Student: The target is the glycine cleavage system transcriptional repressor from Gammaproteobacteria.

Target sequence: MQIHMLISFIADDRPGLVKSLSEVVNAHQGNWLESRMAKLSGKFAGVVRVAVPEERVGEFDGALQSLGNEGLTLRLETCPDTPVAADLVPYRLEILGHDRPGIVHEFSAALARRHINVFDLRSDITSAAMSADPLFTAVASFHAPADLDIDELRDQLEAIADELLLEYTLSAL

Starting minibinder: SRIVELDIEEEIRVGDRIVTLTVFFEVDRDPLSPDISDPDGDDNLDENYSYSLRNPGGGPIPSEEEIDAAVERAKAIAREELQ

Predicted starting complex, target first:
Amino acid sequence: MQIHMLISFIADDRPGLVKSLSEVVNAHQGNWLESRMAKLSGKFAGVVRVAVPEERVGEFDGALQSLGNEGLTLRLETCPDTPVAADLVPYRLEILGHDRPGIVHEFSAALARRHINVFDLRSDITSAAMSADPLFTAVASFHAPADLDIDELRDQLEAIADELLLEYTLSAL
Amino acid sequence: SRIVELDIEEEIRVGDRIVTLTVFFEVDRDPLSPDISDPDGDDNLDENYSYSLRNPGGGPIPSEEEIDAAVERAKAIAREELQ
Repeated sequence: MQIHMLISFIADDRPGLVKSLSEVVNAHQGNWLESRMAKLSGKFAGVVRVAVPEERVGEFDGALQSLGNEGLTLRLETCPDTPVAADLVPYRLEILGHDRPGIVHEFSAALARRHINVFDLRSDITSAAMSADPLFTAVASFHAPADLDIDELRDQLEAIADELLLEYTLSAL
Repeated sequence: SRIVELDIEEEIRVGDRIVTLTVFFEVDRDPLSPDISDPDGDDNLDENYSYSLRNPGGGPIPSEEEIDAAVERAKAIAREELQ
């Protein structure tokens, strides 16, 4: 019987990390089903959903932990269900402006008060080509109920953007 | 003056199977600022990106070299889109 598991990991970015992970998965009759991985600030990190024979889980976990000797910090958790697509509406939130403390906190708090779970968040600090001042950029993706009061959310996001002197765009996908 | 999000999908052949790699880029593109003559303009594509692999039928994923090659193809496509 196959059991679904989630590997989470982080390491200093270098060649051979995916190779090491995939070799352990293959050696234990596992299937690498889906994954999300990122390179950020010289690190390589991500999550991998695998299916592994239940009788091999213990040795699989042991083999994964041995990769710690190669600089991978990782965890293995059971993931008993295939992810179920929610019957929700996808939205995209873009944020742009001069970098300052609290941007992510203020926007995420507005979403959290409405019980919106962020599916993906990417952010960066970059220099504008015409300015030396750092710019903060972020793109957040979230799913929300179709009956969400989107105009009320836009009013809240507008208030945050005005206070923090930011631009934002909120789009249904 | 808008954030450009580019999702570039690449197919990688593994034996008789195709595995899908999607590379996610986020780039701040200011139409008032790009200087075509500036060879050091940083599009941030080499430093920060994420990707997903989808292997729905199971079996071995592509080698790391094949994944890296597909990511480089995705970067080239993204750079063309940003020009």

Tutor: Nothing here is measured in the lab; the structures and all effects on binding are a model's predictions.

Student: The first candidate changes Pro31 to Gln in a binder loop. What happens?

Tutor: Predicted binding stays about the same. Proline has no lasting target contact, while glutamine rests against the target's Thr126, and binder Arg54 gains a salt bridge to target Glu34. Neither brings a clear benefit, so the starting sequence remains the working design.

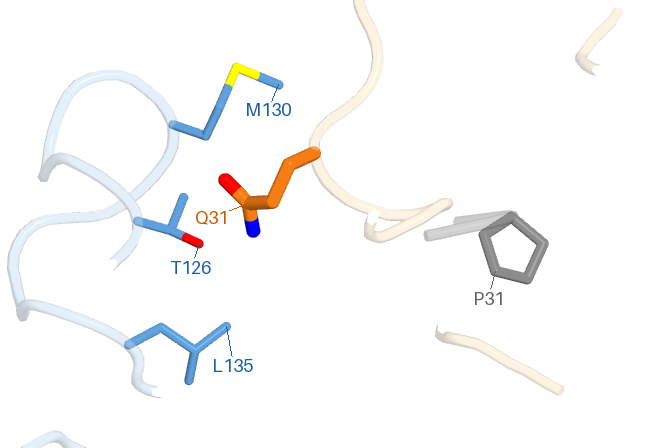
Pro31 to Gln near target Thr126, Met130 and Leu135, with the old binder overlaid on the new pose; close-ups show old side chains gray, new ones orange and target residues blue. Each close-up shows one of several predicted models, with close polar atoms joined by dashes; the discussion ignores those that don't recur across predictions.

Student: What about Asn55 to Val, in the loop after the binder's third strand?

Tutor: It is predicted to weaken binding greatly and is dropped. Asn55 hydrogen-bonds to the backbone of target Trp32 and pairs backbone to backbone with Leu33. With valine, the binder cannot be placed reliably. Losing the polar side chain may matter, and valine's branching may also strain the loop.

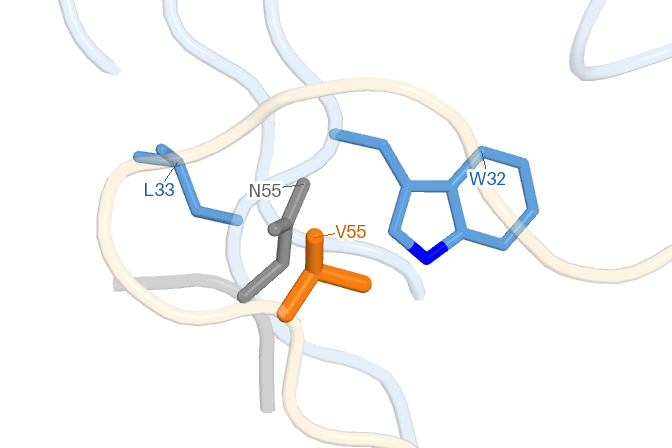
Asn55 to Val beside target Trp32 and Leu33.

Student: And Glu26 to Phe in the second strand, with Tyr51 to Thr in the third?

Tutor: The pair is predicted to strengthen binding and enters the working design. Glu26 lies against only the target's Arg122, whereas phenylalanine also covers Ser123, Thr137, Ala138 and Val139. Thr51 keeps the backbone bond to target Met37 but gives up tyrosine's packing against Met37 and Phe44. The new ring plausibly buries more of the target's strand surface, though this candidate cannot separate the two mutations.

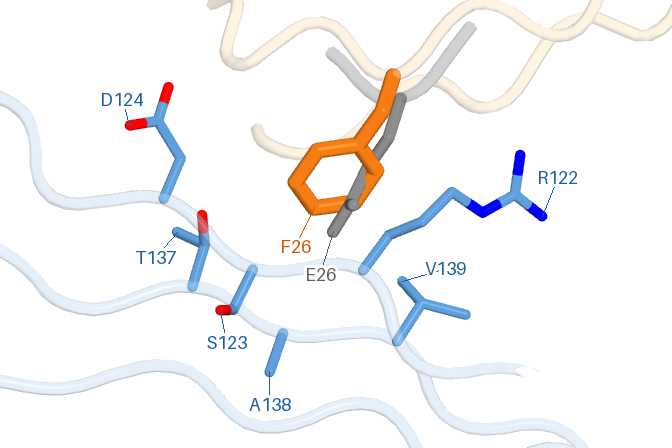
Glu26 to Phe with target Arg122, Ser123, Asp124, Thr137, Ala138 and Val139.

Student: How do Leu53 to Met, Pro56 to Lys and Glu64 to Val fare together?

Tutor: Predicted binding is much weaker, so none is kept. Met53 retains the backbone bond to target Ser35 and adds contact with Trp32, while Lys56 loses proline's faint touch on Leu33. Glu64, in the binder's helix, hydrogen-bonds to the backbone of target Gly16 and Lys19; valine merely leans on Lys19. A carboxylate suits the exposed backbone NH groups where a helix begins, so its loss is a plausible cause among the three.

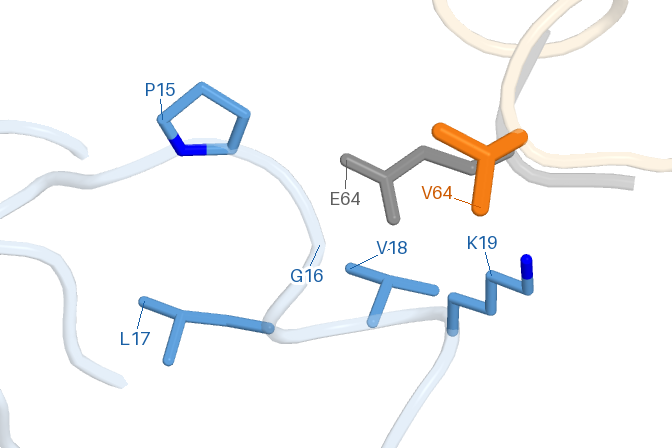
Glu64 to Val beside target Pro15 through Lys19.

Student: What does Phe24 to Trp do in the second strand?

Tutor: It makes little difference to predicted binding, and Phe24 stays. Phenylalanine only grazes the target's Arg122, while tryptophan lies against both Arg36 and Arg122. Rings can stack on arginine, but the extra contact brings no evident gain.

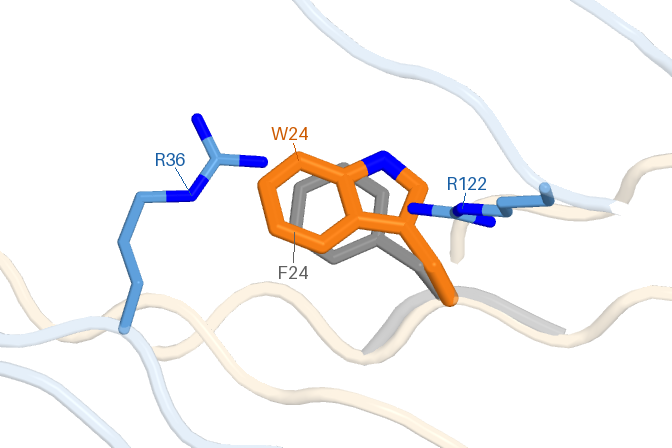
Phe24 to Trp with target Arg36 and Arg122.

Student: Suppose we combine Tyr49 to Trp, Ser50 to Leu and Glu64 to Phe?

Tutor: That is predicted to weaken binding sharply and is set aside. In the working design, Tyr49 pairs with the backbone of target Lys39 and rests on that residue, Ser50 sits against Ala38, and Glu64 bonds to the helix start. The candidate has no dependable bound structure. Crowding along the third strand or the missing carboxylate could be responsible.

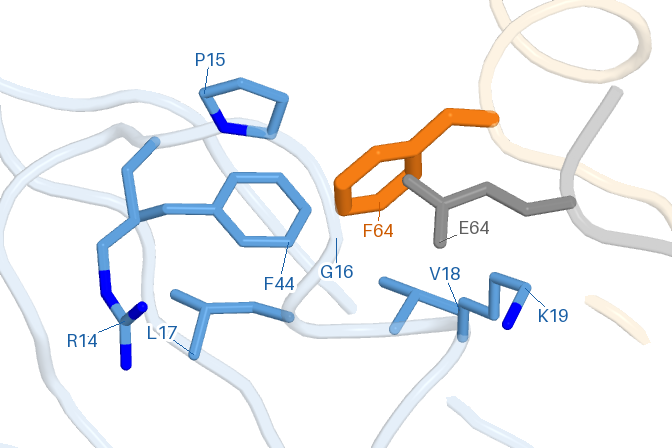
Glu64 to Phe near target Arg14 through Lys19 and Phe44.

Student: And Ile67 to Gly, in the binder's helix?

Tutor: The model predicts weaker binding, so Ile67 stays. It only brushes the target's Val18, and glycine loses even that. So small a contact hardly explains the result; glycine may instead loosen the helix that carries Glu64.

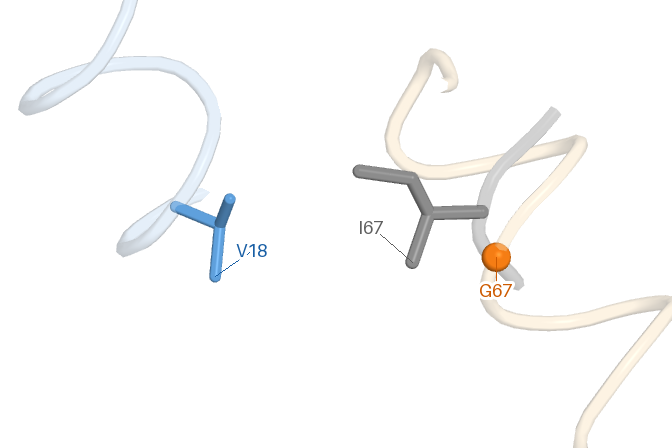
Ile67 to Gly near target Val18.

Student: What about Asp7 to His in the first strand?

Tutor: Binding is predicted to be essentially unchanged, and the mutation is not kept. Aspartate's marginal contact with target Arg122 disappears, while binder Phe24 gains a backbone hydrogen bond to that arginine. The charge at position 7 seems dispensable here.

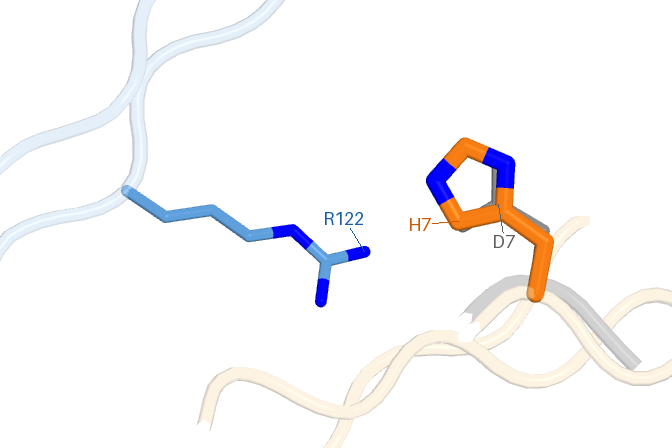
Asp7 to His near target Arg122.

Student: How about Asp30 to Glu, Ser52 to Arg and Arg54 to Lys?

Tutor: Together they are predicted to strengthen binding, and all three join the working design. Loop position 30 has no stable target contact either way. In the third strand, Ser52 only skims target Ser35 and Arg36, whereas arginine lies against Arg36 despite their like charges. Position 54 trades a faint contact with Leu33 for packing against Glu34. Fuller coverage of this target strand may outweigh the repulsion, but no single mutation can be credited.

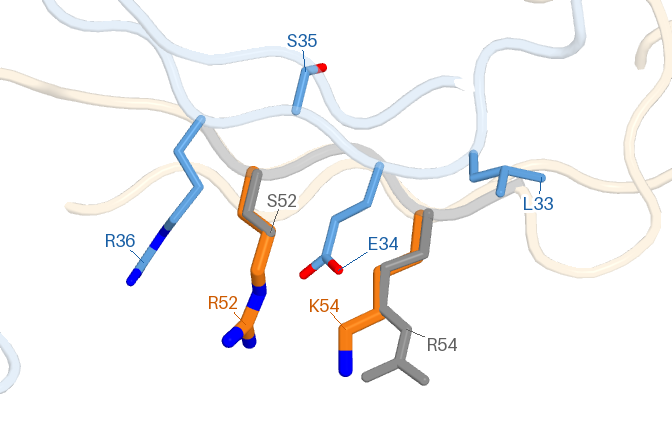
Ser52 to Arg and Arg54 to Lys along target Leu33, Glu34, Ser35 and Arg36.

Student: What comes of Glu5 to Trp, Thr51 to Tyr and Glu64 to Gly?

Tutor: Predicted binding drops steeply, and the working design stands. No trustworthy complex emerges. Tryptophan cannot make the salt bridges from first-strand Glu5 to target Arg92 and Arg122, and glycine lacks Glu64's bonding side chain. Tyr51 pairs with target Met37 in the starting design, just as threonine does, so the lost glutamates are the likelier causes.

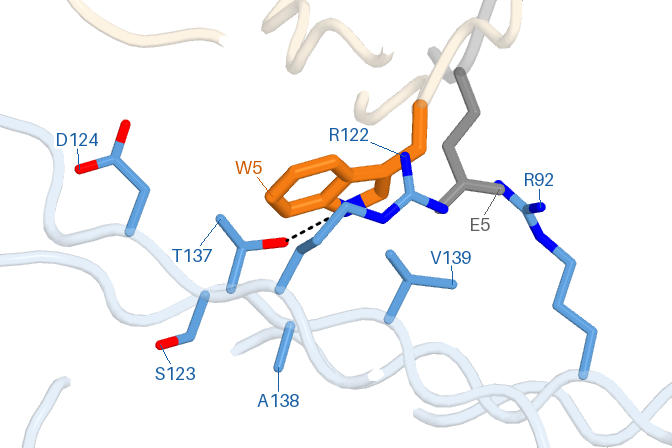
Glu5 to Trp with target Arg92, Arg122 through Asp124 and Thr137 through Val139.

Student: And Ser50 to Arg, Thr51 to Phe and Leu53 to Phe, all in the third strand?

Tutor: They are predicted to weaken binding substantially and are discarded. Arg50 still touches target Ala38 and gains a salt bridge to Asp120, but approaches the positive Arg122. Both phenylalanines keep their backbone bonds, with Phe51 adding contact with target Met37 and Phe44, and Phe53 with Trp32. Meanwhile, binder Asn55 and Glu64 lose packing against Leu33 and Val18, respectively. Repulsion or bulk may unsettle the fit despite the added contacts.

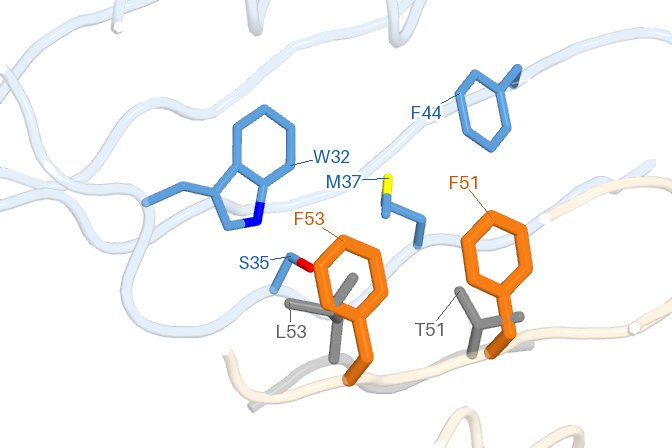
Thr51 to Phe and Leu53 to Phe with target Trp32, Ser35, Met37 and Phe44.

Student: What about Leu53 to Tyr with Asn55 to Leu?

Tutor: Far weaker binding is predicted, so neither carries forward. The original residues bond to the backbone of target Ser35, Trp32 and Leu33, but with this pair the binder's placement becomes uncertain. A bulky ring and the loss of asparagine's amide could each disturb the strand pairing.

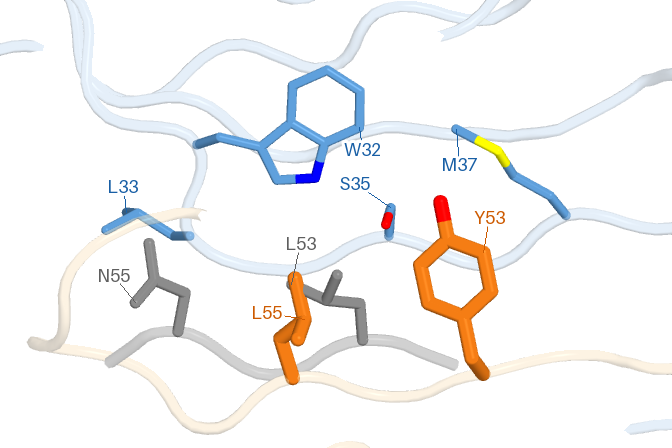
Leu53 to Tyr and Asn55 to Leu, overlaid on the earlier design's pose near target Trp32, Leu33, Ser35 and Met37.

Student: How does Phe25 to Met in the second strand do?

Tutor: It is predicted to strengthen binding and joins the working design. Phenylalanine scarcely reaches target Arg122, and methionine has no persistent target contact. Elsewhere, binder Arg2 gains contact with target Leu135, and Ile3 with Leu96 and Thr126, while Ser1 loses a hydrogen bond to Glu94. The benefit looks indirect, perhaps from resettling the neighboring first strand.

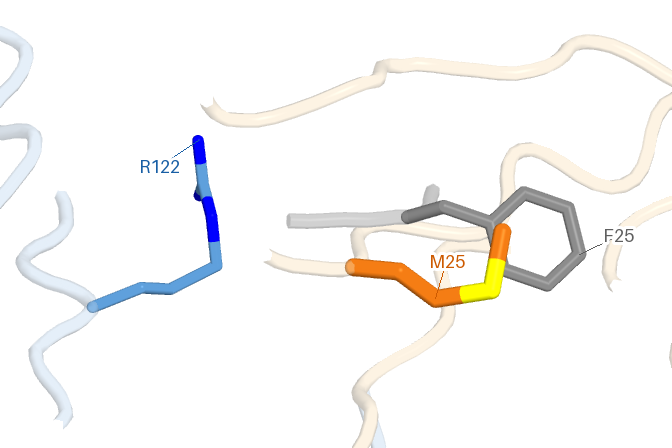
Phe25 to Met near target Arg122.

Student: And two loop mutations, Arg2 to Leu and Ile61 to Val?

Tutor: They are predicted to weaken binding and are not kept. Leu2 loses arginine's contact with target Leu135. Ile61 spans target Ser22 and Trp32, while the shorter valine reaches only Trp32. Binder Ile3 also slips off Leu96. Reduced packing at either end could account for the loss.

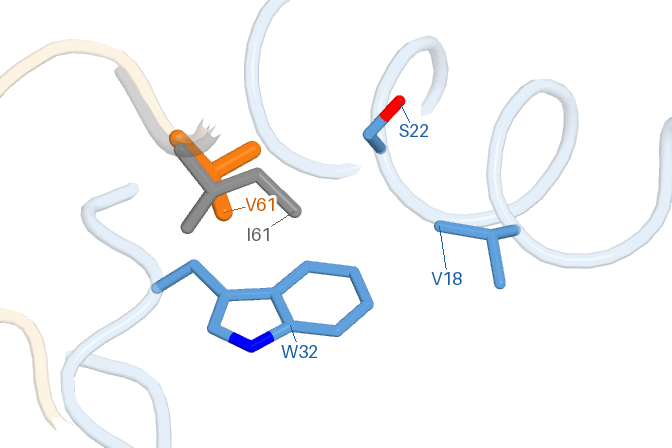
Ile61 to Val with target Val18, Ser22 and Trp32.

Student: What does Asn55 to Leu do alone?

Tutor: Predicted binding weakens, so Asn55 stays. Leucine keeps the backbone pairing with target Leu33, but touches Trp32 without hydrogen-bonding to it. Binder Gly59 also loses its bond to target Asn31. Taken with the valine result, this suggests the loop relies on asparagine's polar amide.

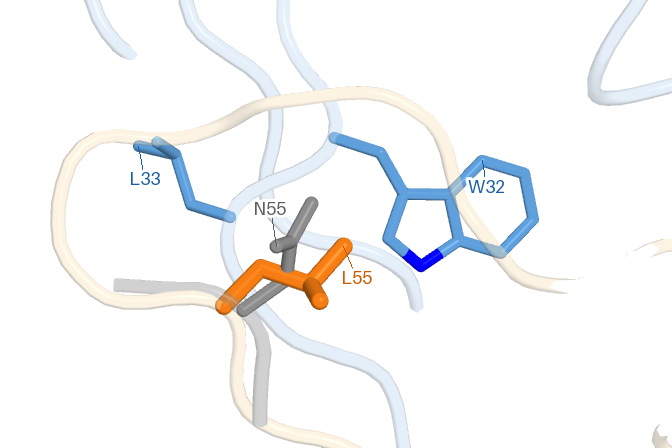
Asn55 to Leu beside target Trp32 and Leu33.

Student: And Phe26 to Glu?

Tutor: That is predicted to weaken binding, and Phe26 stays. Glutamate forms a salt bridge with target Arg122 and still touches Val139, but abandons Ser123, Asp124, Thr137 and Ala138. Binder Arg2 and Ile3 also lose their recently gained contacts. This isolates position 26, where broad aromatic coverage appears worth more than a charge pair.

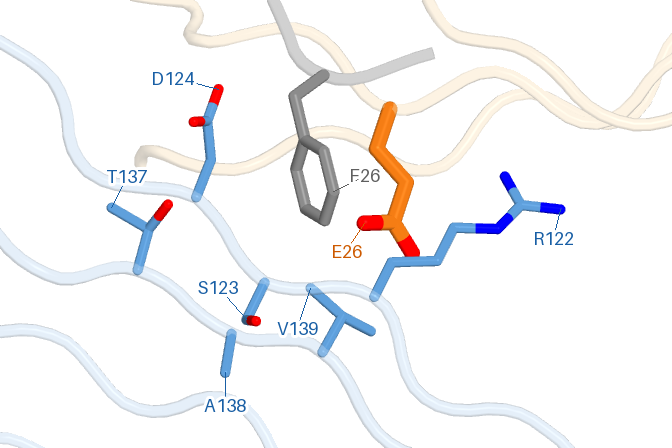
Phe26 to Glu with target Arg122 through Asp124 and Thr137 through Val139.

Student: Which design is best overall?

Tutor: The one carrying Phe25 to Met, Glu26 to Phe, Asp30 to Glu, Tyr51 to Thr, Ser52 to Arg and Arg54 to Lys. It is predicted to bind far more strongly than the start, with a confidently modelled interface.

Its sequence: SRIVELDIEEEIRVGDRIVTLTVFMFVDREPLSPDISDPDGDDNLDENYSTRLKNPGGGPIPSEEEIDAAVERAKAIAREELQ

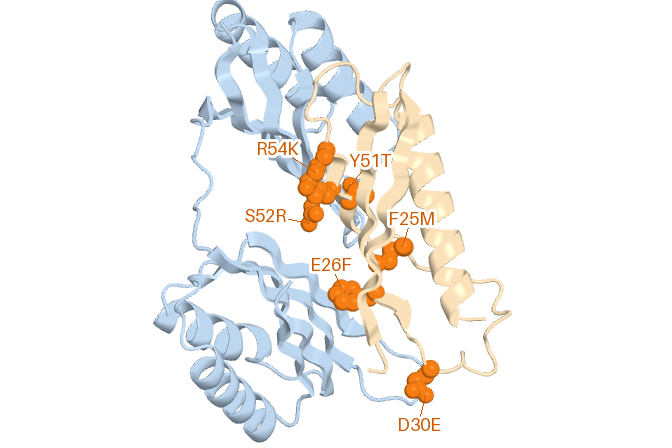
The final complex, with the target pale blue, the binder pale orange and side chains that differ from the start as orange spheres.

Student: So what does this target want from a binder?

Tutor: The predictions favor backbone pairing from binder positions 49, 51, 53 and 55 to target Lys39, Met37, Ser35 and Leu33, with asparagine at 55 also bonding to Trp32. They favor an aromatic ring at 26 over the target's Arg122 to Asp124 and Thr137 to Val139, with Ile3 packing nearby and methionine over phenylalanine at 25.

Less certainly, since these change only in combinations, they favor Glu5 between target Arg92 and Arg122, Glu64 at the helix start around Gly16, and Ile61 against Ser22 and Trp32. They disfavor valine or leucine at 55, glycine at 67, and several bulky mutations together along the third strand, even when those add contacts.